# An antibody Fv against a DUF2187 domain-containing protein

Our target is a DUF2187 domain-containing protein from Erysipelotrichaceae: MLMNRFNLGDIVYFIANGYHIREATVIRTGSGFCTIKFNDNETPAGTRVRVSKLFHTKQEAEVVVEKAHNTLLY

Our starting Fv, with residues marked HC (heavy chain) or LC (light chain) and numbered sequentially along each, is: VH: QVQLVQSGAEVKKPGASVKVSCKASGYFFYVADINWVRQAPGQGLEWMGEIDPLIDKTYYDEKFQGRVTMTRDTSISTAYMELSRLRSDDTAVYYCARADIDEPPFILYWGQGTTVTVSS VL: DIQMTQSPSFLSASVGDRVTITCRASQSVDDFLAWYQQKPEKAPKRLIYKATNLQSGVPSRFSGSGSGTEFTLTISSLQPEDFATYYCQQVYSTPHTFGQGTKLEIK

Every structure here is predicted, and every binding outcome is computed from those structures rather than measured.

## Around the target's basic residues

We begin with LC Y92G, which is predicted to destabilize the complex. This CDR-L3 tyrosine lies against the target's R28 and R48, and its backbone hydrogen-bonds to R48. The glycine variant cannot be placed reliably, but it plausibly suffers from losing the ring and loosening the loop. The starting design remains the current lead.

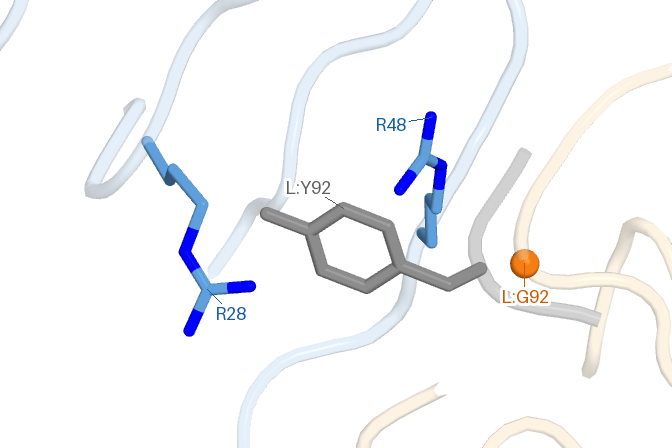
LC Y92G is shown with target R28 and R48, the old side chain in gray, the new residue in orange and the target's residues in blue. Here and below, any dashes link polar atoms that lie close in one sampled model; the text counts only contacts that most of the models share.

Next, LC F32Y is predicted to be neutral. In CDR-L1, phenylalanine touches the target's T47 and R48; tyrosine keeps R48 and hydrogen-bonds to its backbone, but lets go of T47. Other contacts shift too, with LC Y92 leaving target R28. Gains and losses seem to cancel, and we keep phenylalanine.

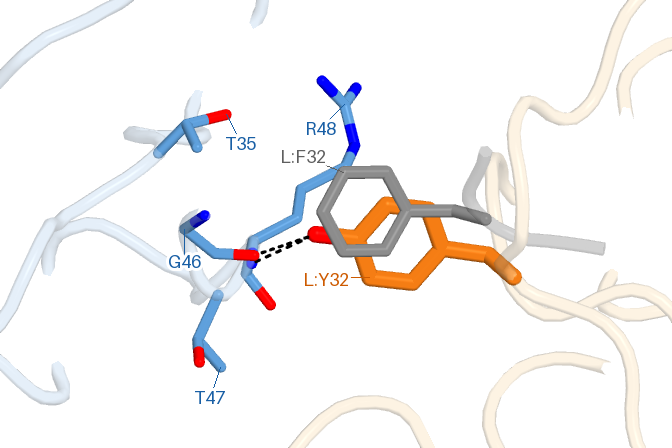
LC F32Y is shown with target T35, G46, T47 and R48.

In CDR-H2, HC Y59L is computed to be unfavorable. The tyrosine rests on the target's R50 and hydrogen-bonds to S52. We have no trustworthy structure for leucine, though a shorter, wholly nonpolar side chain may suit this polar spot poorly.

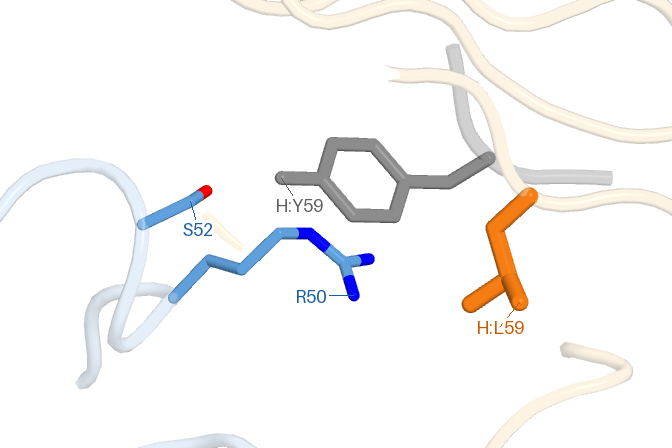
HC Y59L appears beside target R50 and S52.

Now take HC D33K, in CDR-H1: it is predicted to be severely damaging. The aspartate forms a salt bridge with the target's K53. The variant's geometry is uncertain, but reversing the charge would be expected to turn attraction into repulsion.

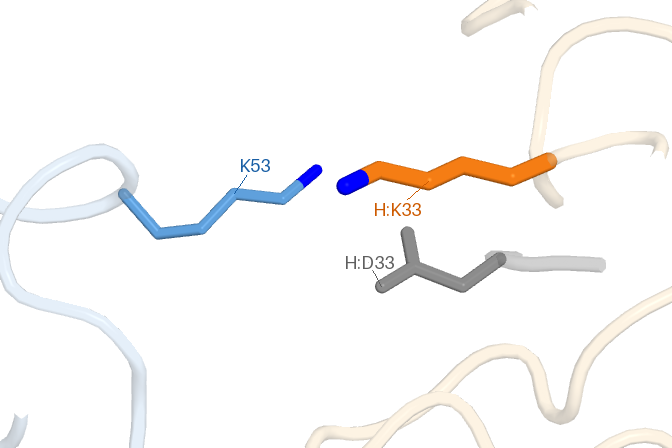
HC D33K is drawn with target K53.

HC E103L, in CDR-H3, is predicted to be tolerated, with no gain. Both side chains only graze the target's T47, which may be why the charge matters little. Neighboring HC P104 loses its backbone hydrogen bond to T47 at no evident cost, and the current lead stands.

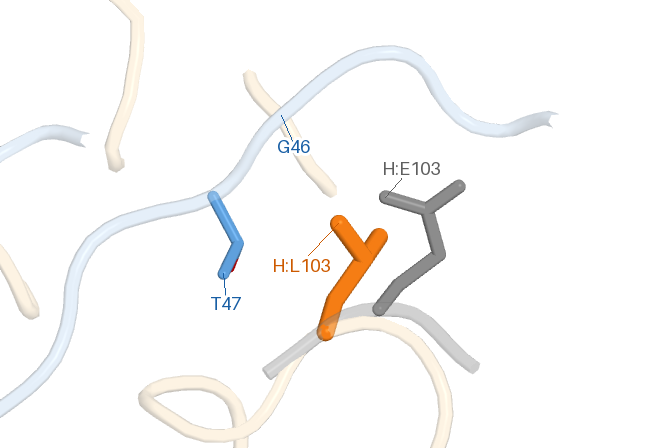
HC E103L is shown near target G46 and T47.

With the pair HC K57R + LC S93I, the modelled interface deteriorates. In the current lead, the CDR-H2 lysine leans on the target's S52, and the CDR-L3 serine just brushes target F33. Both replacements are bulkier, but with two mutations and no dependable structure, we cannot assign the blame.

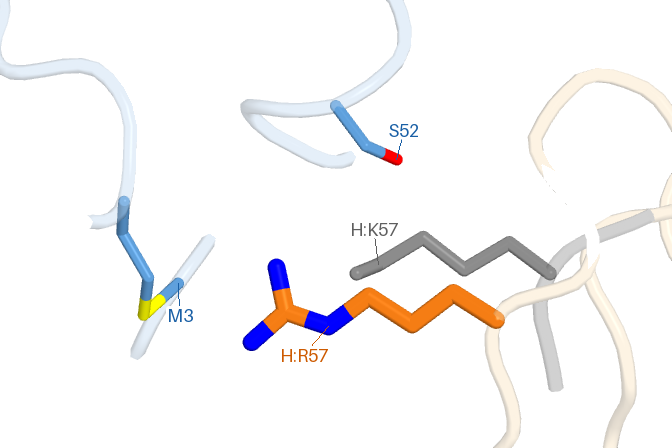
HC K57R appears with target M3 and S52.

HC E50Y is computed to be strongly unfavorable. This CDR-H2 glutamate lies against the target's R50 and forms a salt bridge with it. No convincing arrangement emerges for tyrosine; the likely trouble is that a large, uncharged ring replaces the arginine's counter-charge.

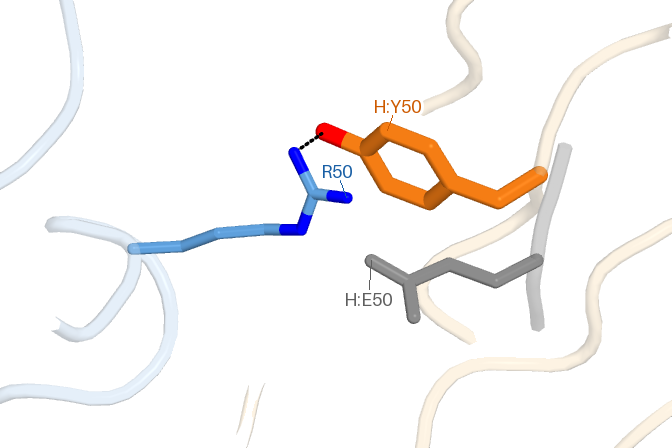
HC E50Y is drawn beside target R50.

Over in CDR-L2, LC K50Y is predicted to be highly deleterious. The lysine donates a hydrogen bond to the backbone of G46, in a target loop. A rigid ring may be unable to reach as the flexible amine does, although the variant is too uncertain in placement to check this.

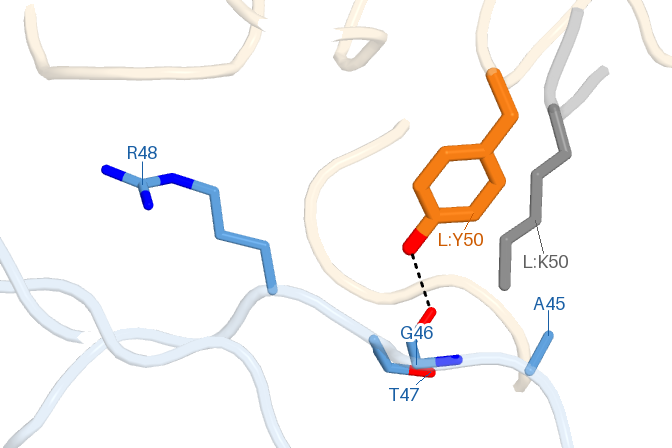
LC K50Y is shown with target A45, G46, T47 and R48.

Back in CDR-L3, LC T94D is predicted to stabilize the complex substantially. Threonine touches the target's F33; aspartate keeps that contact and adds a salt bridge to target R50. Meanwhile, a hydrogen bond to target T47 passes from HC P104 to HC E103. Giving R50 a second acidic partner alongside HC E50 probably explains the gain, and this variant becomes the current lead.

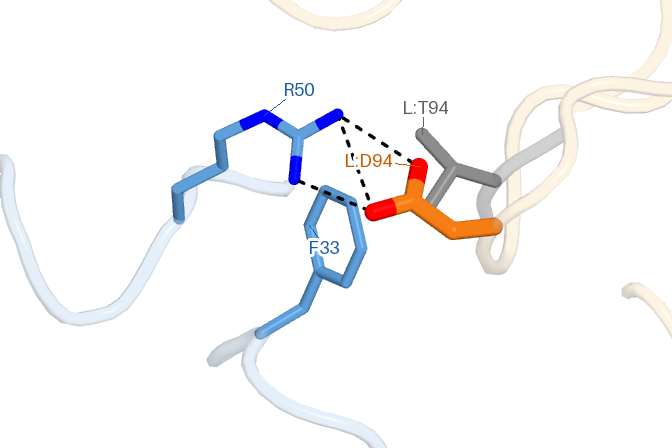
LC T94D appears with target F33 and R50.

## The rim and the target's strands

HC F28N, in CDR-H1, leaves the modelled interface about as good as before. Phenylalanine has no consistent partner here, whereas asparagine hydrogen-bonds to the target's Y19. However, HC Y30 and HC V31 lose contact with target G18 and N17, respectively, perhaps offsetting the gains. We leave this mutation behind.

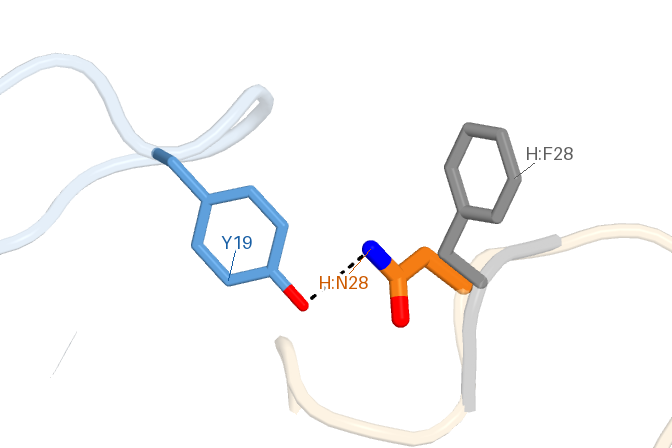
HC F28N is drawn with target Y19.

The next step, HC P105L + LC F32M, is predicted to be beneficial. The CDR-H3 proline touches the target's R48, while leucine spreads across F33, R48 and V49. Methionine holds on to target R48 but gives up T47, and HC E103 also loses its hydrogen bond to T47. Elsewhere, HC P104 meets target F14 and HC I55 meets S52. Broader nonpolar packing is an appealing explanation, but neither mutation is tested alone. Both enter the current lead.

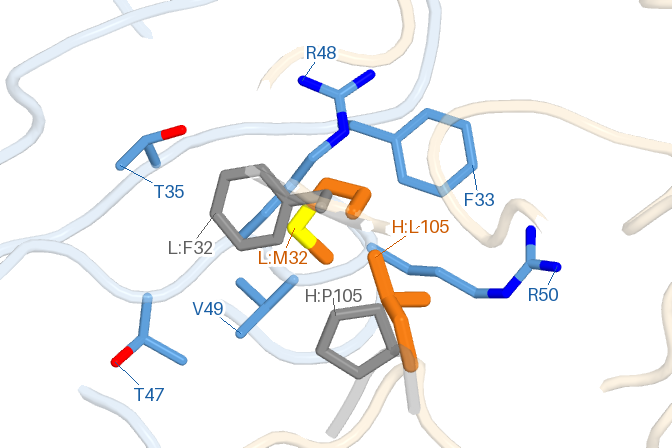
HC P105L + LC F32M is shown with target F33, T35, T47, R48, V49 and R50.

HC Y59Q + LC S93L is predicted to be neutral. Glutamine stays against the target's R50 without tyrosine's hydrogen bond to S52. Leucine settles onto target F33, which serine hardly reaches, while CDR-H3 loses contacts with target F14 and V49. So the S52 bond appears dispensable in this setting: glutamine's polarity may suit the site, or the second mutation may compensate. Neither is carried forward.

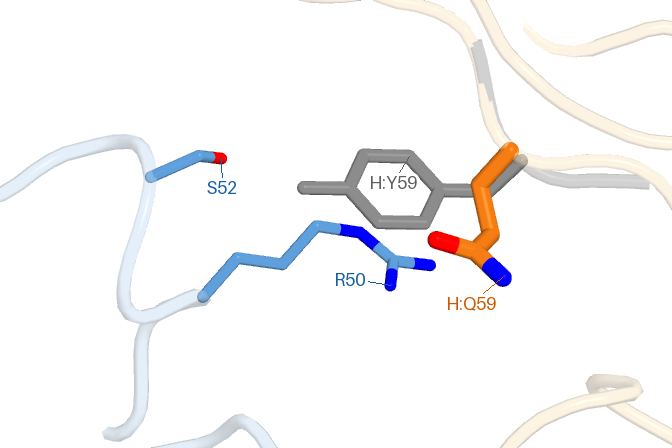
HC Y59Q appears beside target R50 and S52.

For HC I55L, in CDR-H2, the modelled interface neither improves nor deteriorates. Both isomers rest on the target's S52, suggesting that their branching matters little. HC F28 picks up target L72 as HC P104 loses F14, and we stay with isoleucine.

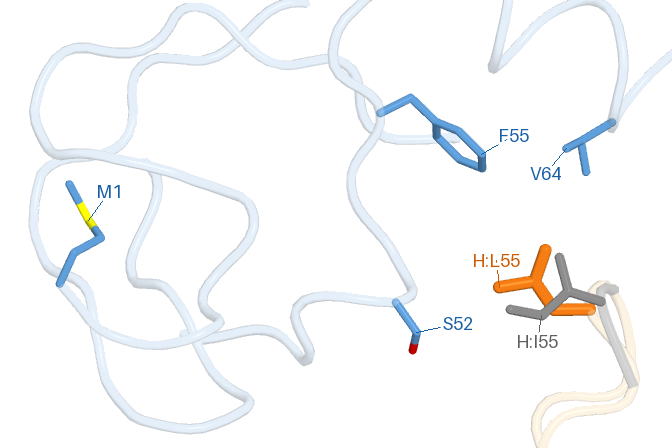
HC I55L is drawn with target M1, S52, F55 and V64.

## CDR-H1 and the CDR3 loops

HC Y30F is predicted to be tolerated, without benefit. Either ring lies against A68 and L72 on the target's helix, so the hydroxyl seems to add little. The current lead keeps its tyrosine.

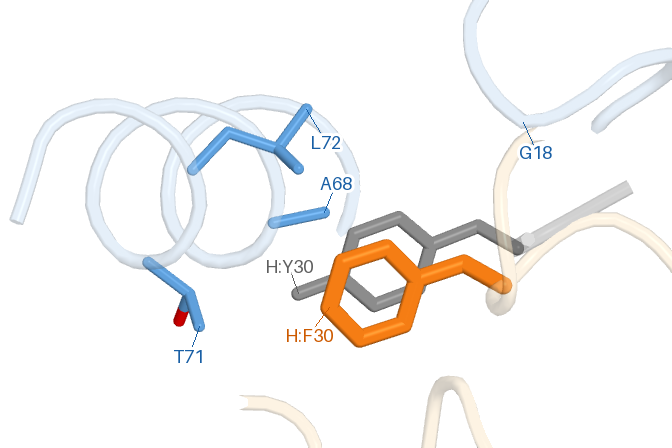
HC Y30F is shown with target G18, A68, T71 and L72.

With HC I101G + LC D94W, the modelled interface deteriorates sharply. The CDR-H3 position only skims the target, at N17 as isoleucine and at F14, A16 and N17 as glycine. Tryptophan covers target F33 and R50 but forfeits the aspartate's salt bridge, and a new bridge from HC D33 to R50 does not rescue the design. Losing the acid is a likely cause, given LC T94D, though glycine could also make CDR-H3 too flexible. We keep neither mutation.

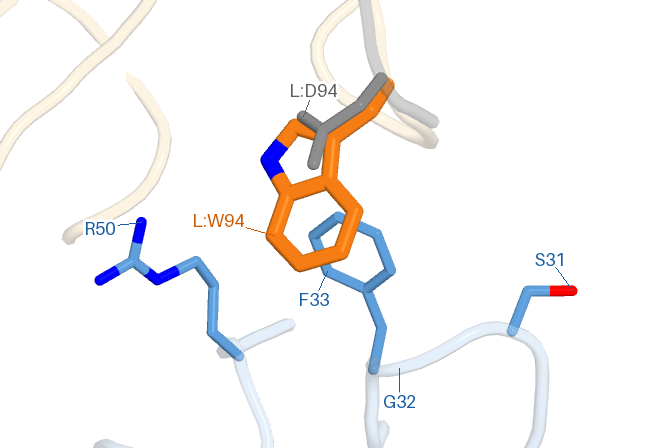
LC D94W appears with target S31, G32, F33 and R50.

HC V31A, in CDR-H1, is computed to be favorable. Alanine touches the target's N17 just as valine does, while nearby HC F28 gains contacts with target G18 and L72. The smaller side chain may let the loop settle and bring that ring closer. This variant becomes the current lead.

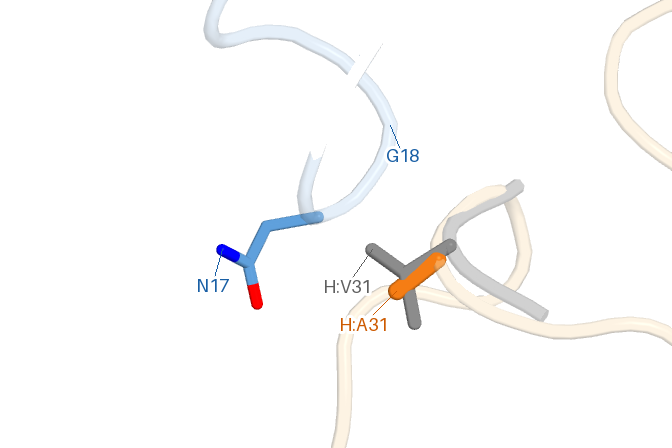
HC V31A is drawn beside target N17 and G18.

## The interface as a whole

The best design in the series carries HC V31A + HC P105L + LC F32M + LC T94D, and is computed to be far more favorable than the start.

Here is its sequence: VH: QVQLVQSGAEVKKPGASVKVSCKASGYFFYAADINWVRQAPGQGLEWMGEIDPLIDKTYYDEKFQGRVTMTRDTSISTAYMELSRLRSDDTAVYYCARADIDEPLFILYWGQGTTVTVSS VL: DIQMTQSPSFLSASVGDRVTITCRASQSVDDMLAWYQQKPEKAPKRLIYKATNLQSGVPSRFSGSGSGTEFTLTISSLQPEDFATYYCQQVYSDPHTFGQGTKLEIK

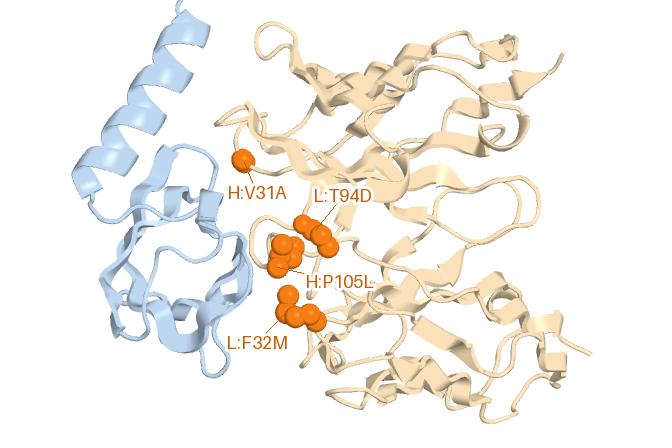
The whole final complex is shown with the target in pale blue, the binder in pale orange and the side chains that differ from the start as orange spheres.

So what does this target want? Above all, the predictions favor acids facing its basic residues: HC E50 and LC D94 at R50, and HC D33 at K53, joined by the untested HC D52. They also favor lysine at LC 50, reaching the target's G46 backbone, and tyrosine at LC 92 against R48.

Around those anchors, they favor well-fitted packing. Leucine at HC 105 and methionine at LC 32, supported only as a pair, cover the target's strands. A small residue at HC 31 appears to help HC F28 reach the target, and either tyrosine or phenylalanine at HC 30 suits its helix. At HC 59, tyrosine is preferred to leucine, with glutamine tolerated alongside LC S93L.

The predictions argue against a positive charge at HC 33, against stripping LC 92 to glycine, and against putting aromatic rings in place of the charged side chains at HC 50, LC 50 and, probably, LC 94.